Q: The target is nitrogen regulatory protein P-II from Bacillota: MKILFIVINNEEHLRELVEEFAENDIKGGTILESKGLGNLTNKYIEEGYFTYLKIFMPSPINYNKTIFLVLDDEKIDIAKKCVRKILGDMSKANTGIMFTLNVDDVEGLTK
The starting minibinder is: SRPARRATAQRGMSAVLNFLELLLELFSEGRVTEEAVERLMRSMLEAAVRVLERRGFTEEEIEGFIMAFREVLDVLMREVRRRAH

A model of the two together, with the target as the first chain:
Amino acid sequence: MKILFIVINNEEHLRELVEEFAENDIKGGTILESKGLGNLTNKYIEEGYFTYLKIFMPSPINYNKTIFLVLDDEKIDIAKKCVRKILGDMSKANTGIMFTLNVDDVEGLTK
Amino acid sequence: SRPARRATAQRGMSAVLNFLELLLELFSEGRVTEEAVERLMRSMLEAAVRVLERRGFTEEEIEGFIMAFREVLDVLMREVRRRAH
């Protein structure tokens, strides 16, 4: 099992990608929106824990969307092809970023 | 170019922050362990660094990402430990 992470900032691409996943029988994705750091970080901001993060991201976090897909190895390659079809070459167009984690020994992430 | 690389790395950090919120929810619901949270975040750092390396980021750019990531991880693990007690 792997988690596929896809970060995009274009609502039209998000809609197209969800449709492409459905056409290829890719199910079970979770979509999270970047709303900023929220209340979690207020406690730790005063303790100085976000010095490097503020230097790295000095502006409020853009309204990026992160898609999480928990997929077996067979489906992960299909999902990557869907992403490349909709977003194109992400390294050239600055349209997004995609990466994977191995989660074979972690329970509770699937539904 | 440098501005495009910076935007790409910032998108990666946005994914980190979104995943942090999910992991805290799952931990609070008893669906993942503290050890799993820490391991998943460290695996995420490794995966993100591999992407940045493949895209030609310099050692200095990657170090900056790692420093920001470690701050986020410290906050997450402090909050996980607080909720465990």
């Amino acid at each position: 099992m792997k988690i596929l992470f896809i970060v995009i900032n274009n609502e039209e691409h998000l809609r197209e990608l969800v449709e492409e996943f459905a056409e290829n029988d890719i199910k079970g994705g979770t979509i999270l929106e970047s709303k900023g750091l929220g209340n979690l970080t207020n406690k730790y901001i005063e303790e100085g824990y976000f010095t490097y993060l503020k230097i790295f991201m000095p502006s409020p976090i853009n309204y990026n969307k992160t898609i999480f897909l928990v997929l077996d190895d067979e489906k992960i390659d299909i999902a990557k092809k869907c992403v490349r079809k909709i977003l194109g070459d992400m390294s050239k167009a600055n349209t997004g970023i995609m990466f994977t984690l191995n989660v074979d020994d972690v329970e509770g992430l699937t539904k | 170019s440098r501005p495009a690389r910076r935007a790409t790395a910032q998108r990666g950090m946005s994914a980190v922050l979104n995943f942090l919120e999910l992991l805290l929810e799952l931990f609070s619901e008893g669906r993942v362990t503290e050890e799993a949270v820490e391991r998943l975040m460290r695996s995420m750092l490794e995966a993100a660094v591999r992407v940045l390396e493949r895209r030609g980021f310099t050692e200095e750019e990657i170090e900056g990402f790692i420093m920001a990531f470690r701050e986020v991880l410290d906050v997450l693990m402090r909050e996980v430990r607080r909720r465990a007690h």

A: All structures and binding effects here are computed, not measured.

Q: Does the binder mutation R55S raise binding?

A: It doesn't; it lowers predicted binding. R55, in the binder's second helix, rests against target S91 and I97, while the serine mutant has no reliable bound model. Serine may be too short to reach that patch. The starting design remains the incumbent.

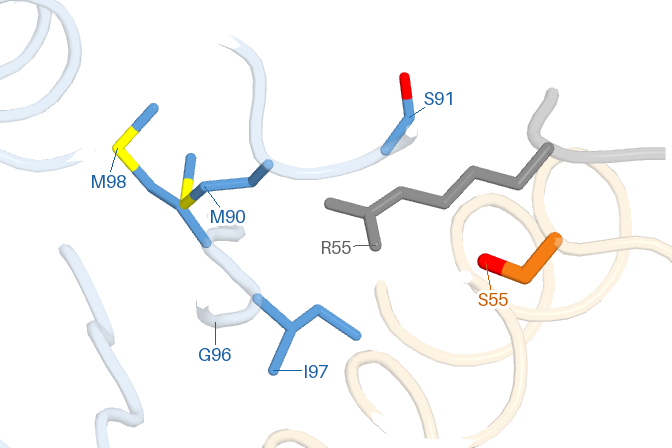
R55S is overlaid on the earlier pose, with the old side chain gray, the new one orange, and target residues including S91 and I97 blue. These views use one predicted model apiece and draw its polar contacts as dashes; a bond that most other predictions lack is treated as absent in the text.

Q: Imagine a mutant differing from the incumbent only by E21L. How does its affinity compare?

A: Predicted affinity is lower, so E21 stays. This first-helix glutamate only grazes target L37, yet the leucine mutant cannot be placed with confidence. So faint a contact doesn't explain the loss.

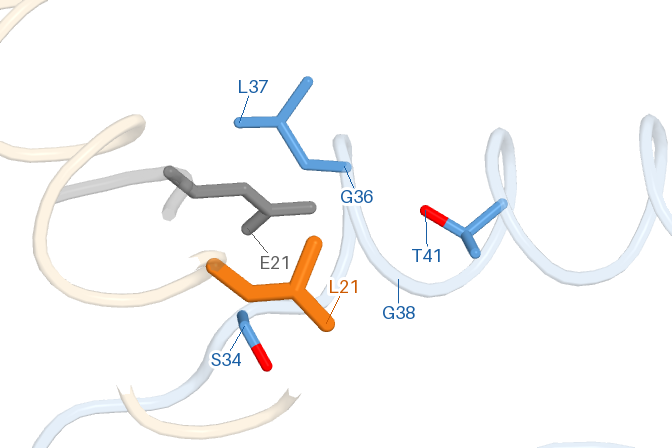
E21L is shown near target G36, L37 and G38.

Q: Up, down or flat: binding after A4S?

A: Down, in the prediction, so A4 stays. It sits early in the first helix and hardly reaches target N94. With serine the binding pose becomes uncertain, for reasons the contacts don't reveal.

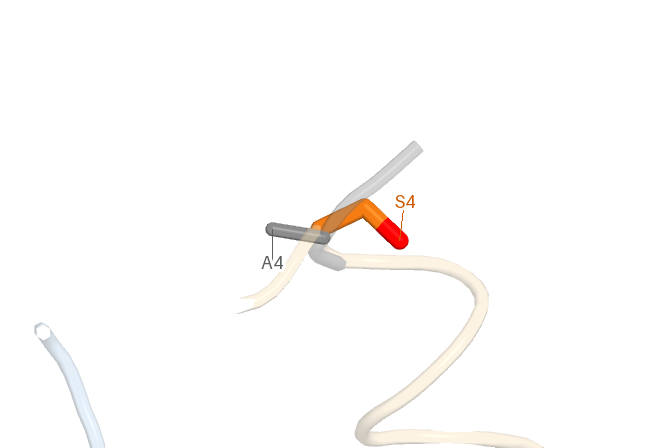
A4S is overlaid on the earlier pose, with no target residue near enough to draw.

Q: Does L22Y raise binding?

A: It does, by a large predicted margin, and this mutant becomes the incumbent. In the first helix, L22 meets only target F68. Tyrosine keeps that contact, adds target T30, L32 and L109, and hydrogen-bonds to the L109 backbone. Its ring probably covers more nonpolar surface while its polar tip anchors the target loop, though hydrogen bonds also shift elsewhere along the helix.

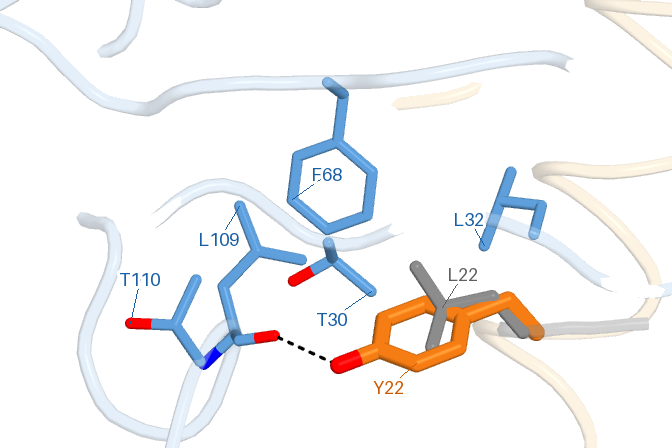
L22Y is shown among target T30, L32, F68 and L109.

Q: Suppose the incumbent changes only by R55L. How does affinity compare?

A: Predicted affinity is comparable, and R55 is retained. Arginine and leucine both lie against target S91. Given the loss with serine in the earlier background, side-chain size may matter more here than positive charge.

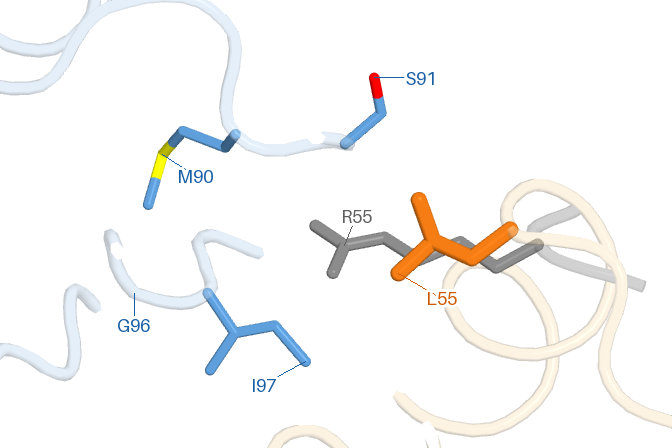
R55L is shown beside target M90, S91 and I97.

Q: Is binding up, down or flat after F19I?

A: Far down, as modelled, so F19 stays. From the first helix, its ring contacts target F5, L32 and F68. Isoleucine keeps target F5 and picks up T66, but loses L32 and F68. A shorter, branched side chain seems a poor substitute for a flat ring against these hydrophobic strands.

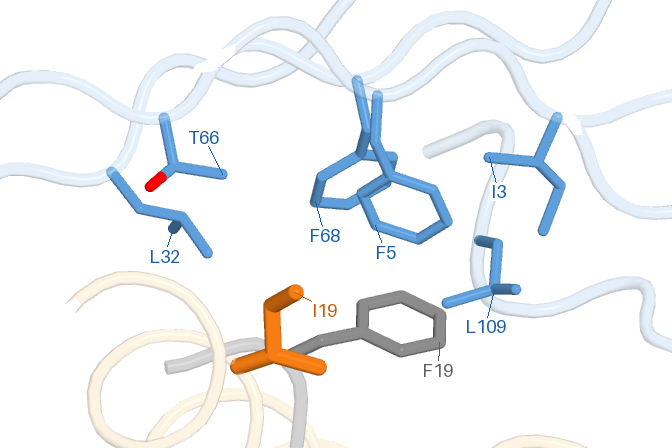
F19I is shown with target F5, L32, T66 and F68.

Q: Does L26S strengthen binding?

A: It does in the prediction, and L26S joins L22Y in the incumbent. L26, in the first helix, presses on target L109, whereas serine only brushes it. The contacts don't readily explain the gain, although a smaller residue might leave more room for the target loop that binder Y22 holds.

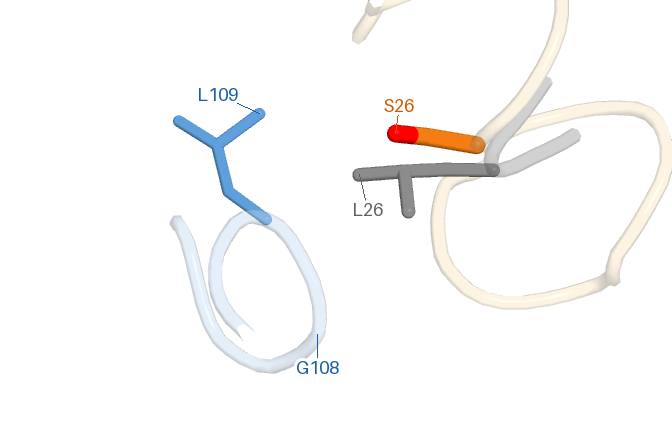
L26S is shown next to target G108 and L109.

Q: Picture the incumbent with just R11M changed. What happens to affinity?

A: It is predicted to be roughly unchanged, so R11 stays. This first-helix arginine touches target V7 and hydrogen-bonds to N94. Methionine gives up the bond but lies against target V7, N94, G96 and I97, so broader packing may compensate.

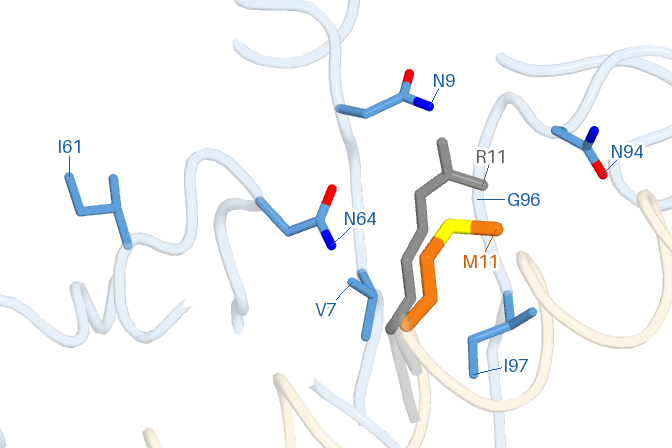
R11M is shown among target V7, N94, G96 and I97.

Q: Up, down or flat with Q10F?

A: Flat, by prediction, and Q10 is kept. In the first helix, it hydrogen-bonds to the backbone of target F56 and contacts F56, M57 and I61. Phenylalanine retains only target M57, which suggests that the glutamine's other contacts are dispensable.

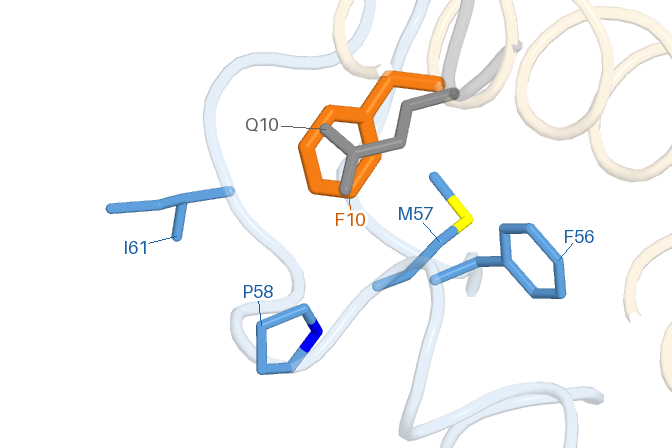
Q10F is shown near target F56, M57 and I61.

Q: Does M67E raise binding?

A: It doesn't; computed binding is flat, and M67 stays. Methionine and glutamate both lean on target Y52 from the third helix. Glutamate's short carbon stretch may supply all the contact this ring needs.

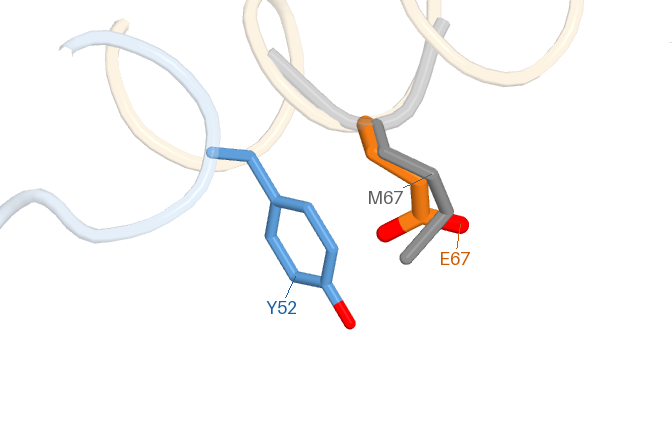
M67E is shown beside target Y52.

Q: Imagine R31F as the only difference from the incumbent. How does affinity compare?

A: Expected affinity is lower, so R31 stays. From a binder loop, it hydrogen-bonds to the backbones of target G108 and L109 and touches G108 and K111. Phenylalanine keeps only a contact with target G108. Its ring cannot donate those bonds, which probably costs more than is saved by removing a positive charge near target K111.

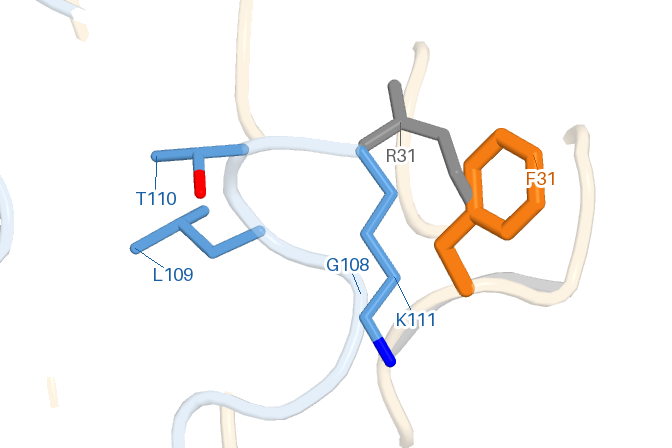
R31F is shown with target G108, L109 and K111.

Q: Does binding go up, go down or stay flat after R11Q?

A: It stays flat in the prediction, and the incumbent stands. Glutamine loses the arginine's hydrogen bond to target N94 but fits against V7, G96 and I97. Together with methionine, it suggests that a fairly long, flexible side chain suffices here, charged or not.

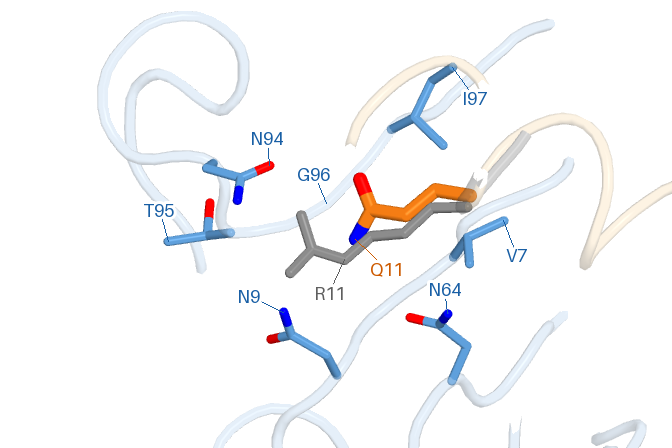
R11Q is shown among target V7, N94, G96 and I97.

Q: Does Y22I improve binding?

A: It doesn't; predicted binding falls sharply, and Y22 stays. Tyrosine spans target T30, L32, F68 and L109 and bonds to the L109 backbone, while the isoleucine mutant finds no dependable pose. Both leucine and isoleucine trail tyrosine here, so hydrophobicity alone appears insufficient. Neither mutant separates the ring's contribution from the hydroxyl's.

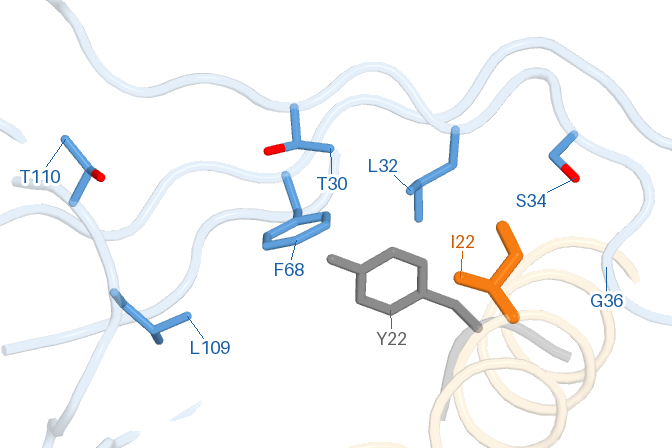
Y22I is shown with target T30, L32, F68 and L109.

Q: Take a version differing only by A48I. How does its affinity compare?

A: Its predicted affinity is higher, and A48I is carried into the incumbent. A48, in the second helix, makes no consistent target contact, but isoleucine reaches target F99. The added nonpolar bulk plausibly fills a gap beside that ring, even as some packing elsewhere is lost.

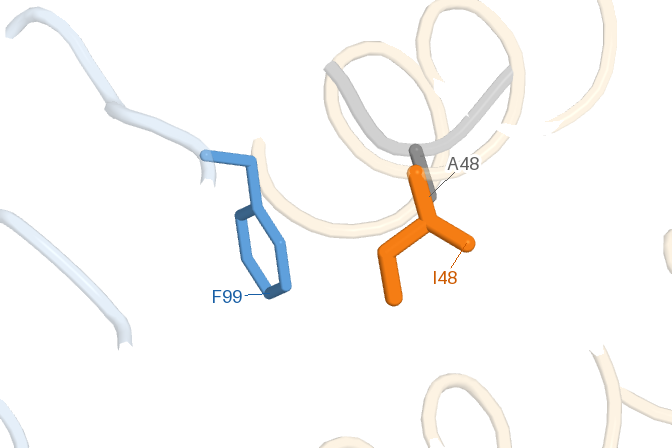
A48I is shown next to target F99.

Q: Up, down or flat: binding after L76M?

A: Flat, as computed, so L76 stays. This third-helix leucine touches target L40, whereas methionine has no lasting contact with the target. That touch seems to contribute little, or shifts elsewhere offset its loss.

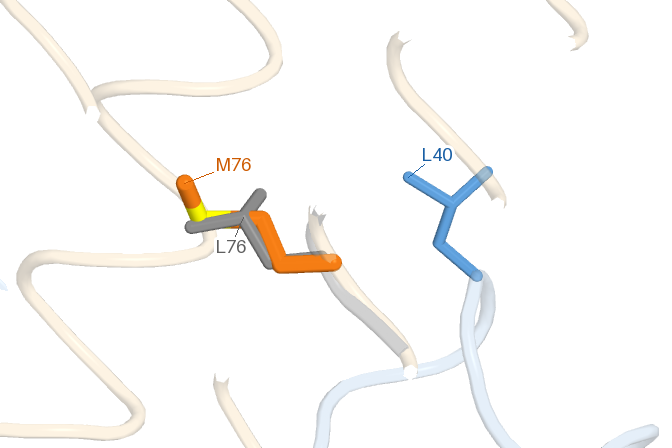
L76M is shown near target L40.

Q: Does L20K raise binding?

A: It doesn't; predicted binding is about the same, and L20 stays. From the first helix, leucine rests on target L40. Lysine instead hydrogen-bonds to target T41 and the L37 backbone, while binder E21 loses its bonds to the backbones of target N39 and L40. The gains and losses may roughly cancel.

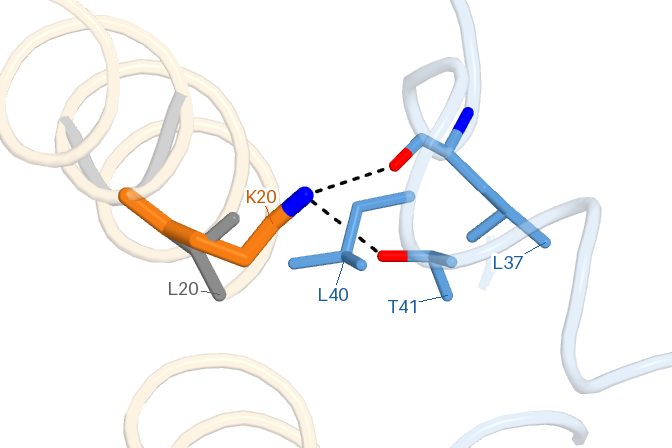
L20K is shown with target L37, L40 and T41.

Q: Imagine the incumbent altered only by E71W. How does affinity compare?

A: Modelled affinity is comparable, so E71 stays. This third-helix glutamate contacts target F50, T51 and Y52 and hydrogen-bonds to the backbones of T51, Y52 and L53. Tryptophan instead lies against target T41, Y44, I45, F50 and L53. Its broad ring may make up in packing what it loses in hydrogen bonds.

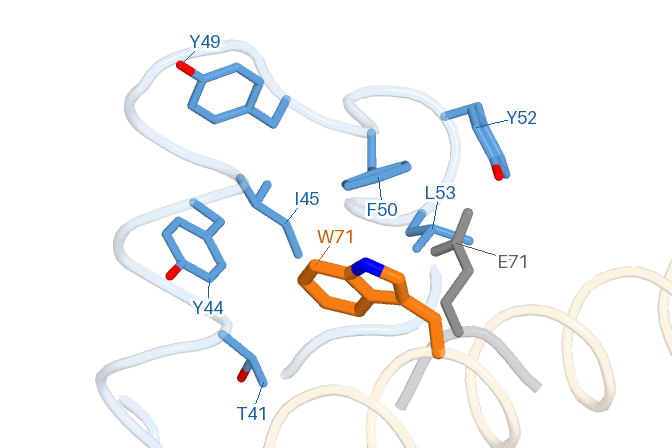
E71W is shown among target Y44, F50, Y52 and L53.

Q: Which design ranks best overall?

A: The one carrying L22Y, L26S and A48I, which is predicted to bind far better than the start and has a confidently modelled interface.
Its sequence is: SRPARRATAQRGMSAVLNFLEYLLESFSEGRVTEEAVERLMRSMLEAIVRVLERRGFTEEEIEGFIMAFREVLDVLMREVRRRAH

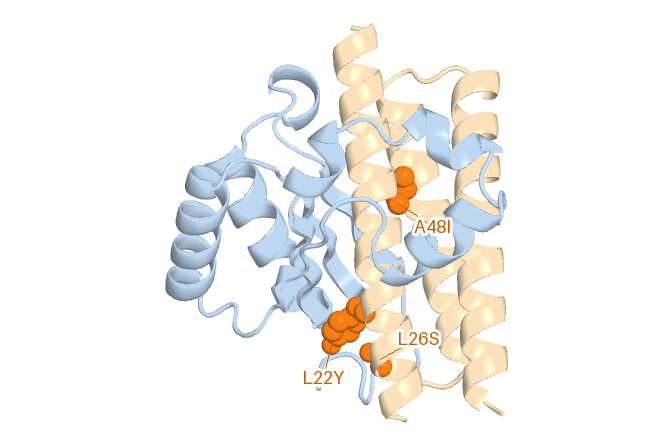
The whole final complex shows the target in pale blue and the binder in pale orange, with the L22Y, L26S and A48I side chains as orange spheres.

Q: What does this target want from a binder?

A: The predictions favor aromatic side chains against its hydrophobic strands: binder F19 on target F5 and F68, and binder Y22 across target T30, L32 and F68, with a hydrogen bond to the L109 backbone. They also favor a hydrogen-bond donor like binder R31 for the target loop at G108 and L109, a small serine at binder position 26, and nonpolar bulk like binder I48 against target F99. Binder position 55 appears to need enough length to reach target S91.

The predictions disfavor isoleucine at binder positions 19 and 22 most strongly, along with phenylalanine at 31 and serine at 55. They also favor keeping binder A4 and E21, although the starting contacts don't say why. Binder positions 10, 11, 20, 67, 71 and 76 tolerate the substitutions tried without gaining from them, so a new contact alone is no assurance of tighter predicted binding.